# Designing a nanobody against a bacterial DNA methyltransferase

The target is a bacterial methylated-DNA--protein-cysteine methyltransferase.

Target sequence: MKPTTHRVKATVLSPLGPLLLAATPSGLSGVWFMDQRHLPAEREVQDWTPVRDNAILNTAADQLTAFFAHRLNRFDLPLDLSAGTAFQSSVWRALLDIPFGQTRSYGELARAIGKPAAVRAVGAAIGRNPLGIVVPCHRVIGAQGALTGYAGGLDRKAALLRLEGALIDKAHQSQGQTTSTGHPAAQPLPAH

Starting nanobody, numbered sequentially along the chain: QVQLQESGGGLVQPGGSLRLSCAASGRIDSDYFMSWFRQAPGKEREFVATAQWSSGSTFYADSVQGRFTVSRDNAKNTVYLQMNSLKPEDTAVYYCAIGLLFRPIDSAAYWGQGTQVTVSS

Structure prediction before any mutation:
């Protein structure tokens, strides 16, 4: 008999595009951009219960609103990371230790979980992060400052890093300074 | 309290264009999205496109991407939907709505009364 975990869902709007939010009784279990890579399977999502009012999703909505308004630097709500493997969960929990406005390399993260030889596997686990924004995989960049990848697209990764004042380029690193002005970049309206 | 008035609907041949307008009375806060929804006969209301009021950021449903464009005029408190390359399946009542960020998309705080778009030969 398969265990049943009740998941609720809601589609919401964000400054970076529509999101699918999901929760279990244990906490927030999903934040996905609707057009990102590595979305949960459609047949799985069909079984989740749509809600208009849920305590966990409401808390996430309040904190996401505050985050994009520059009024919140740290998410503080229950997270349910139990759908991942033990390795994935260890990577995702290590991401939570990267402070707002800072970045880490993939190698630094591999060392932080005690697996310095597992850089490629760490990158794969980061790409499968089920809680975009809230579990801050956007804060992991290449050793030379390259953004490299993001399941939601590099434009969104850059926007999140700019919001946090953490978008660093080679000129800023050679000067030893970081850009301190973080605020979400508005996407321009499409031409025509 | 905000009131929304859509206009610009009508009858058009396939391949044609229409421009919808949605004028808002009252203050629109920076946290609001102005969105377009549509409802065809016998179907549930579906999301079409949105613009964030403060930033002008836009997002589109896959079915209209590349054919529809949202824009805004903050001085007139108005959002526009330019619909090009119209198809019979675009036939619907089009609604303007105002909702809050990060709240369920179908829980908009304010809805307009709708404007009919009919695409038929």
């Amino acid at each position: 008999m398969k265990p049943t975990t009740h998941r609720v869902k809601a589609t919401v709007l964000s400054p970076l595009g529509p999101l699918l939010l999901a929760a279990t009784p244990s906490g927030l279990s999903g934040v996905w951009f609707m057009d990102q890579r590595h979305l949960p399977a459609e047949r799985e999502v069909q079984d989740w219960t749509p809600v208009r009012d849920n305590a966990i999703l409401n808390t996430a909505a309040d904190q996401l609103t505050a985050f994009f308004a520059h009024r919140l630097n740290r998410f503080d709500l229950p997270l349910d990371l139990s759908a991942g493997t033990a390795f994935q969960s260890s990577v995702w929990r290590a991401l939570l230790d990267i402070p707002f406005g800072q970045t880490r390399s993939y190698g630094e993260l591999a060392r932080a979980i005690g697996k310095p030889a597992a850089v490629r596997a760490v990158g794969a686990a980061i790409g499968r992060n089920p809680l975009g924004i809230v579990v801050p995989c956007h804060r992991v960049i290449g050793a030379q400052g390259a953004l490299t990848g993001y399941a939601g697209g590099l434009d969104r990764k850059a926007a999140l890093l700019r919001l946090e004042g953490a978008l660093i380029d080679k000129a800023h690193q050679s000067q030893g300074q970081t850009t301190s002005t973080g605020h979400p970049a508005a996407q321009p309206l499409p031409a025509h | 309290q905000v009131q929304l008035q859509e206009s610009g609907g009508g009858l058009v041949q396939p391949g044609g264009s229409l421009r919808l307008s949605c004028a808002a009375s009252g203050r629109i806060d920076s946290d609001y999205f102005m969105s377009w929804f549509r409802q065809a006969p016998g179907k549930e209301r579906e999301f079409v496109a949105t613009a964030q009021w403060s930033s002008g950021s836009t997002f589109y449903a896959d079915s209209v991407q590349g054919r529809f464009t949202v824009s805004r005029d903050n001085a007139k408190n108005t959002v526009y939907l330019q619909m090009n390359s119209l198809k019979p399946e675009d036939t619907a009542v089009y609604y303007c709505a105002i909702g809050l960020l990060f709240r369920p998309i179908d829980s908009a705080a304010y809805w307009g009364q709708g404007t009919q778009v009919t695409v038929s030969s």

Every structure and binding effect here comes from computation rather than measurement.

## Round 1: p.Phe102Leu and p.Ile105Val

Problem: What happens when two hydrophobic side chains in the nanobody's CDR3 shrink?

Solution: Predicted affinity falls sharply, and no reliable pose emerges. In the incumbent, the best design so far, Phe102 nestles between the target's Ser14–Pro15 loop and helix residues Ala61, Leu64, Thr65 and Phe68. Ile105 lies against target Thr11 and Leu13. Either mutation could be responsible.

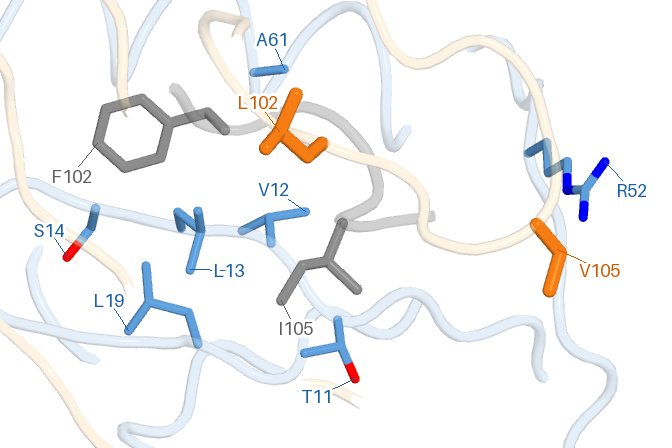
The p.Phe102Leu and p.Ile105Val variant is overlaid on the incumbent's pose near target Thr11, Leu13 and Ala61, with old side chains gray, new ones orange and target residues blue. Each close-up shows one of several predicted models, with close polar atoms joined by dashes; a bond that most other predictions lack is treated as absent in the text.

## Round 2: p.Thr58Ile and p.Phe102Ile

Problem: How does isoleucine fare in both CDR2 and CDR3?

Solution: The predicted loss is large, with no dependable pose. Binder Thr58 has no steady target contact to lose, so suspicion falls on replacing the well-packed Phe102 ring.

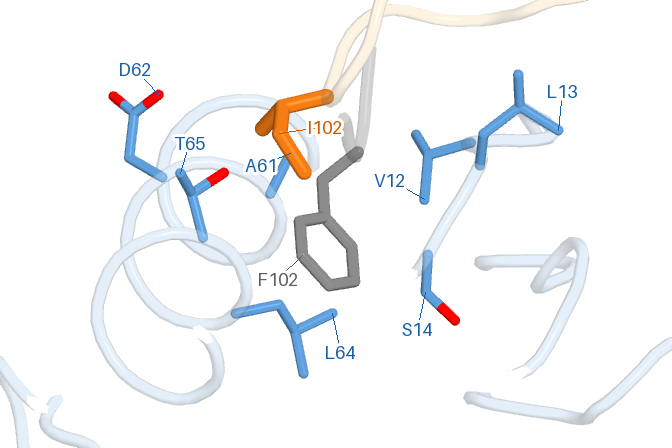
The p.Phe102Ile site appears with target Leu13, Ala61 and Leu64.

## Round 3: p.Ser57Asn and p.Phe102Leu

Problem: What if leucine at 102 accompanies asparagine in CDR2?

Solution: This is a poorer predicted binder. Binder position 57 only grazes the target either way. Leu102 keeps the backbone hydrogen bond to target Leu13 but loses target Pro15, Leu19, Ala61 and Phe68, suggesting that it fills the pocket less fully.

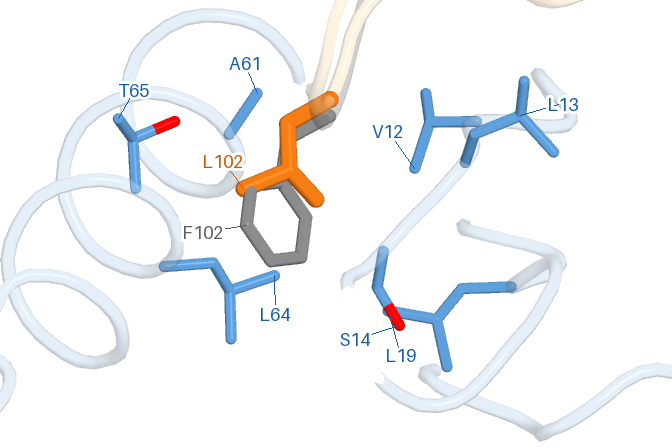
Target Leu13, Leu64 and Thr65 accompany p.Phe102Leu.

## Round 4: p.Phe102Ile

Problem: What does isoleucine at 102 do alone?

Solution: It comes out far behind in the prediction and cannot be placed with confidence. This mutation suffices for a loss like round 2's. A branched chain probably cannot reproduce the flat ring's fit between the target's loop and helix.

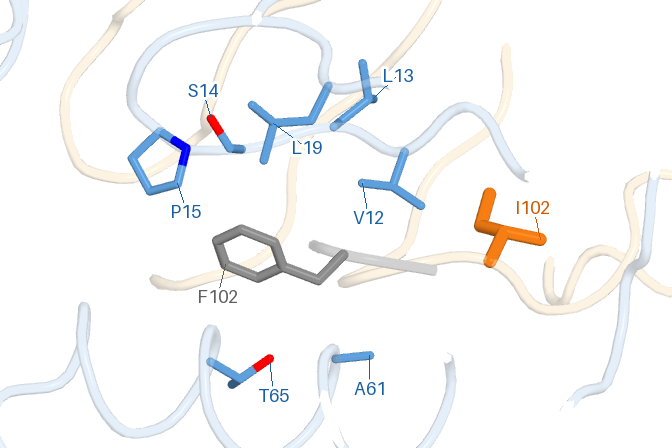
The p.Phe102Ile variant is overlaid on the incumbent's pose beside target Pro15, Ala61 and Thr65.

## Round 5: p.Phe59Asn and p.Ile105Tyr

Problem: What follows when CDR2 loses a ring and CDR3 gains one?

Solution: Predicted affinity is lower. Binder position 59 trades target Pro18 for Leu16 and Gly17, while Tyr105 keeps isoleucine's contacts and adds target Val12. Binder Asp62 also approaches target Asp35, a possible repulsion. Neither mutation can be singled out.

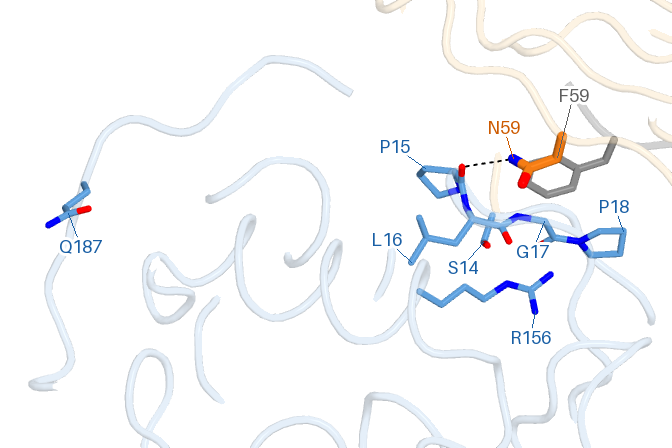
Target Leu16, Gly17 and Pro18 are drawn with p.Phe59Asn.

## Round 6: p.Phe33Val and p.Phe102Thr

Problem: What if phenylalanines in CDR1 and CDR3 both become small, branched residues?

Solution: Predicted affinity is about level, and the incumbent stays. Thr102 packs against only target Thr65, but the nanobody shifts. Val33 extends from target Leu13 to Ser14 and Pro15, and framework Phe37 meets target Leu13 and Pro18. This repacking may offset the missing ring at 102.

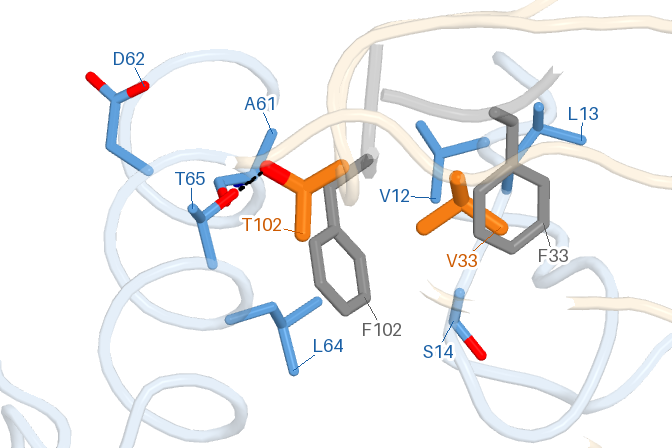
The p.Phe102Thr and p.Phe33Val pair appears with target Leu13, Ser14 and Thr65.

## Round 7: p.Ile105Phe

Problem: How does an aromatic ring at CDR3 position 105 fare alone?

Solution: The result is a predicted loss. Phe105 keeps the backbone hydrogen bond to target Thr11 and adds target Val12 and Pro18. However, binder Arg103 stops packing against target Ala61, and binder Pro104 against target Arg52. A ring may be awkwardly bulky here, which would also fit round 5.

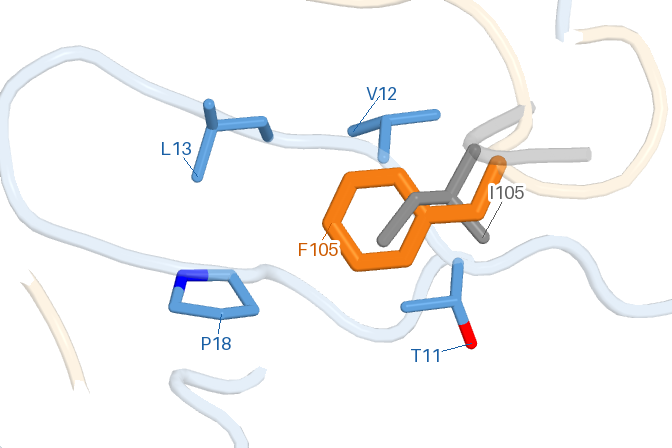
Target Thr11, Val12, Leu13 and Pro18 frame p.Ile105Phe.

## Round 8: p.Leu101Tyr

Problem: What about a ring at CDR3 position 101?

Solution: Predicted affinity is essentially unchanged, so leucine stays. The pose moves, yet tyrosine covers the same target residues, Leu13, Ser14 and Pro15. Its extra bulk and hydroxyl apparently add little.

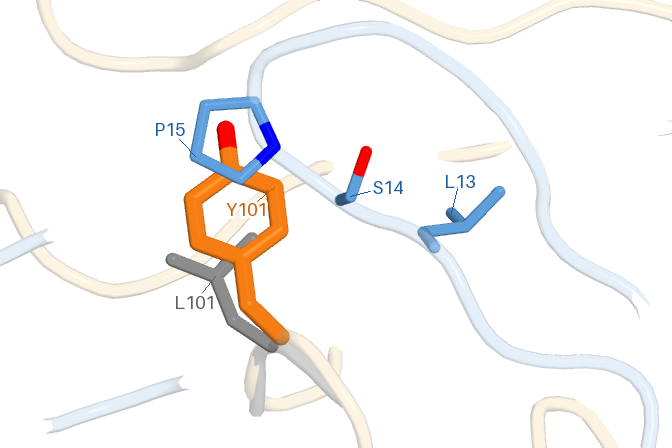
The p.Leu101Tyr site appears beside target Leu13, Ser14 and Pro15.

## Round 9: p.Phe33Gly

Problem: What does removing a CDR1 side chain altogether do?

Solution: Predicted affinity rises, and this becomes the incumbent. Phe33 packs against target Leu13, whereas glycine only brushes it. The nanobody resettles: framework Phe37 takes up Leu13, and framework Phe47 meets target Gly17 and Pro18, replacing contacts from binder Thr50 and Phe59. Removing bulk plausibly lets these framework rings reach the target's loop.

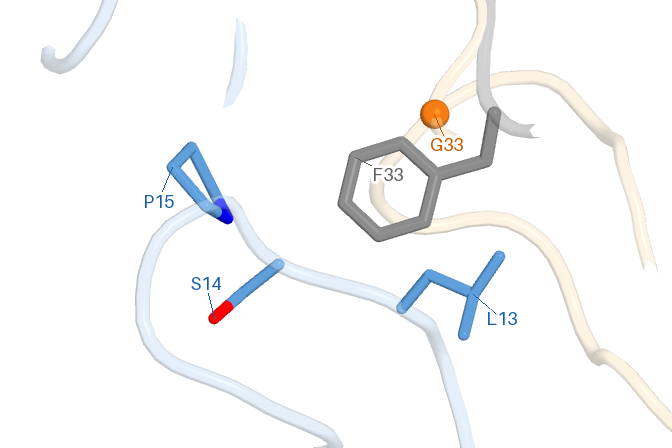
Target Leu13, Ser14 and Pro15 are shown with p.Phe33Gly.

## Round 10: p.Phe102Leu and p.Arg103Ser

Problem: With Gly33 in place, how do two smaller CDR3 residues fare?

Solution: The prediction puts them far behind, without a trustworthy pose. Binder Arg103, which starts out salt-bridged to target Asp62, now only skims the target. Losing the Phe102 ring is the likelier cause, although the pair leaves that unproven.

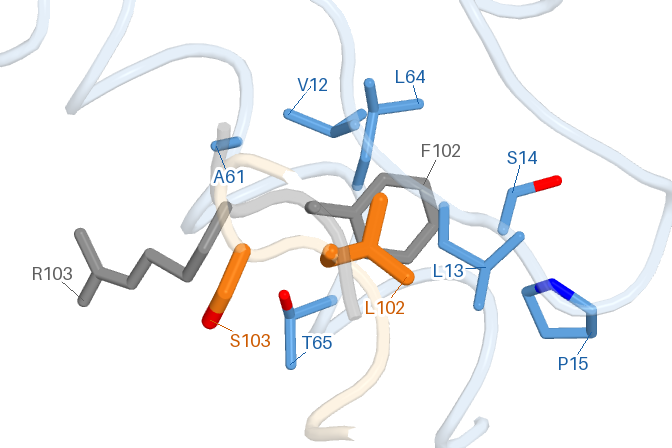
The p.Phe102Leu and p.Arg103Ser pair appears with target Leu13, Ala61 and Leu64.

## Round 11: p.Arg103Ser and p.Pro104Tyr

Problem: What if serine at 103 is paired with tyrosine next door?

Solution: This is a better predicted binder, and both mutations are carried forward. Ser103, like arginine, makes little contact. Tyr104 keeps proline's packing on target Ala10 and Arg52, adds target Val12, and hydrogen-bonds to target Asn58, including its backbone. A ring with a polar tip seems suited to this mixed surface, but the pose also shifts and neither mutation is tested alone.

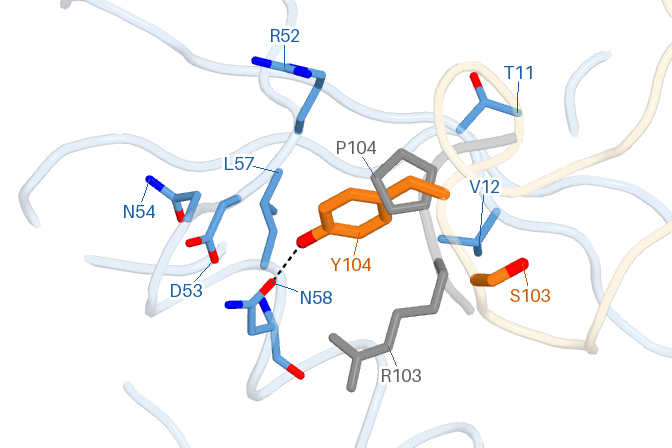
Target Val12, Arg52 and Asn58 accompany p.Pro104Tyr and p.Arg103Ser.

## Round 12: p.Gln52Phe and p.Leu101Asn

Problem: What if CDR2 becomes more hydrophobic and CDR3 more polar?

Solution: Predicted affinity is much lower. Phe52 spreads from target Pro15 across Ser14 to Gly17, while Asn101 loses leucine's contact with target Leu13. Binder Glu44 also gives up a hydrogen bond to target Gln46. With contacts both gained and lost, the size of the drop is unexplained.

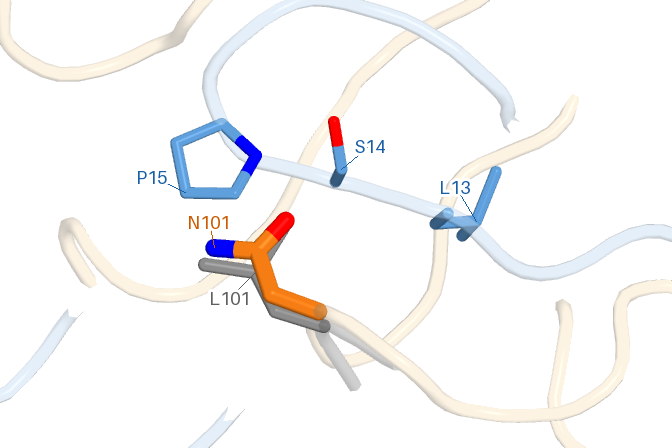
The p.Leu101Asn site is drawn with target Leu13, Ser14 and Pro15.

## Round 13: p.Gly99Asp and p.Phe102Trp

Problem: How does CDR3 respond to an added charge and a larger ring?

Solution: A large predicted loss follows, and the pose is uncertain. Tryptophan may overfill the Phe102 pocket, or aspartate may bring charge too near target Leu13, which binder Gly99 just grazes. This round cannot separate the two.

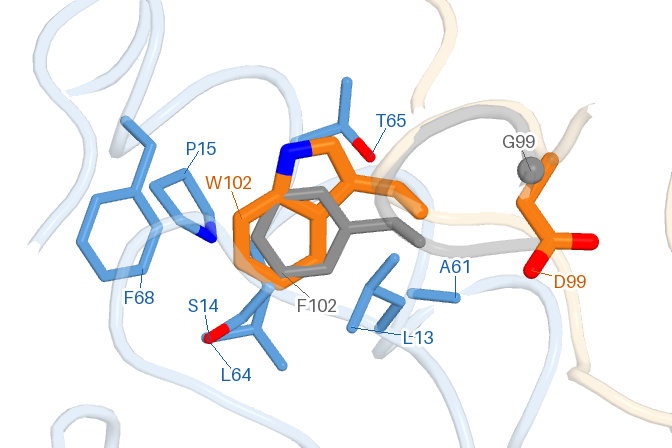
The p.Phe102Trp and p.Gly99Asp pair appears with target Leu13, Leu64 and Phe68.

## Round 14: p.Leu101Ile and p.Ser103Arg

Problem: What happens when arginine returns to 103, with isoleucine at 101?

Solution: The pair comes out behind in the prediction. Ile101 keeps target Ser14 and Pro15 but loses Leu13. Arg103 makes only serine's glancing contacts and forms no salt bridge, so it may add bulk and charge for no return. Either could contribute.

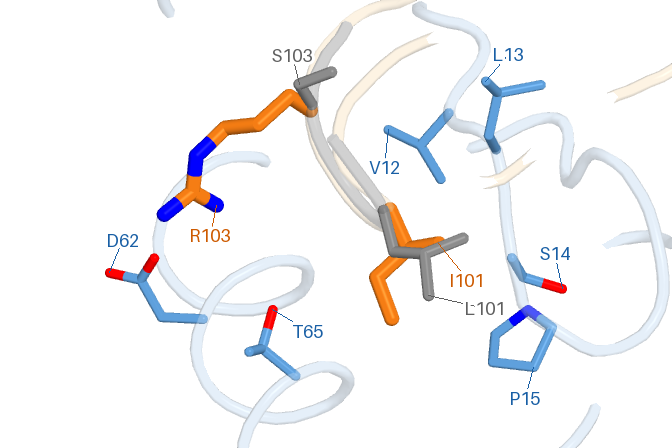
Target Leu13, Pro15 and Asp62 are shown with p.Leu101Ile and p.Ser103Arg.

## Round 15: p.Gly33Phe and p.Leu101Gly

Problem: What if CDR1 regains its ring while position 101 loses its side chain?

Solution: This brings a predicted gain and a new incumbent. In a shifted pose, Phe33 takes over target Ser14 and Pro15 from Leu101, while Gly101 makes little contact. Binder Phe37 regains target Leu13, and Phe102 adds target Val12. Together with round 9, this suggests that positions 33 and 101 compete for space, though neither mutation is isolated here.

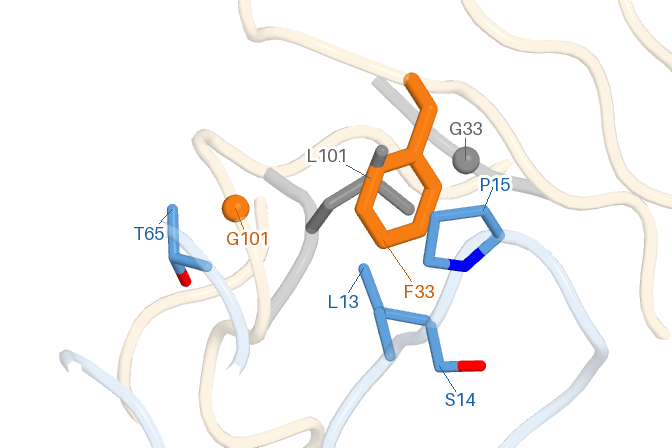
The p.Leu101Gly and p.Gly33Phe pair appears beside target Leu13, Ser14 and Pro15.

## Round 16: p.Tyr104Asn

Problem: How does a smaller polar residue fare at CDR3 position 104?

Solution: Predicted affinity falls steeply, no credible pose remains, and tyrosine stays. Asparagine can hydrogen-bond, but probably lacks the reach to engage target Asn58 and the nonpolar surface that tyrosine and proline both offer target Ala10 and Arg52.

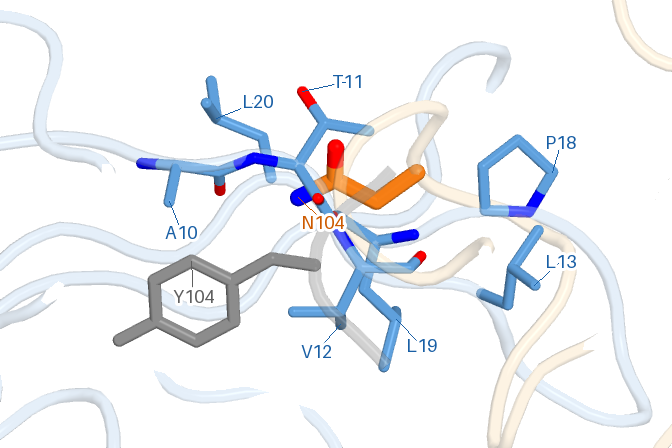
The p.Tyr104Asn variant is overlaid on the incumbent's pose near target Ala10, Thr11 and Val12.

## The final design and what the target wants

The round 15 design is the overall best, a far better predicted binder than the start, with a confidently modelled interface. Its net mutations are p.Leu101Gly, p.Arg103Ser and p.Pro104Tyr.

Final sequence: QVQLQESGGGLVQPGGSLRLSCAASGRIDSDYFMSWFRQAPGKEREFVATAQWSSGSTFYADSVQGRFTVSRDNAKNTVYLQMNSLKPEDTAVYYCAIGLGFSYIDSAAYWGQGTQVTVSS

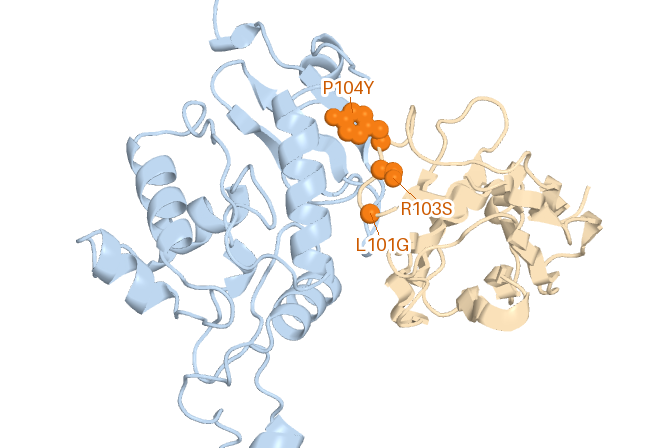
The final complex shows the target in pale blue, the binder in pale orange and side chains that differ from the start as orange spheres.

The predictions favor a CDR3 anchored by Phe102, between the target's loop and helix, and by Tyr104, whose ring packs on the target and whose polar tip suits target Asn58. They favor isoleucine over a ring at 105. Binder Ser103 and Ile105 make backbone hydrogen bonds to target Leu13 and Thr11, so that stretch should stay in register.

Around the target's Leu13–Pro18 loop, the predictions favor hydrophobic cover from binder Phe33, Phe37, Phe47 and Phe59, with glycine at 101 apparently leaving room. The modelled salt bridge from binder Asp31 to target Arg71 is present but untested.

The predictions argue against bulk at both 33 and 101, a small polar residue at 104, and replacing Phe102, whose loss is tolerated only when threonine and Val33 come together in a shifted pose. Extra contacts alone do not ensure a predicted gain.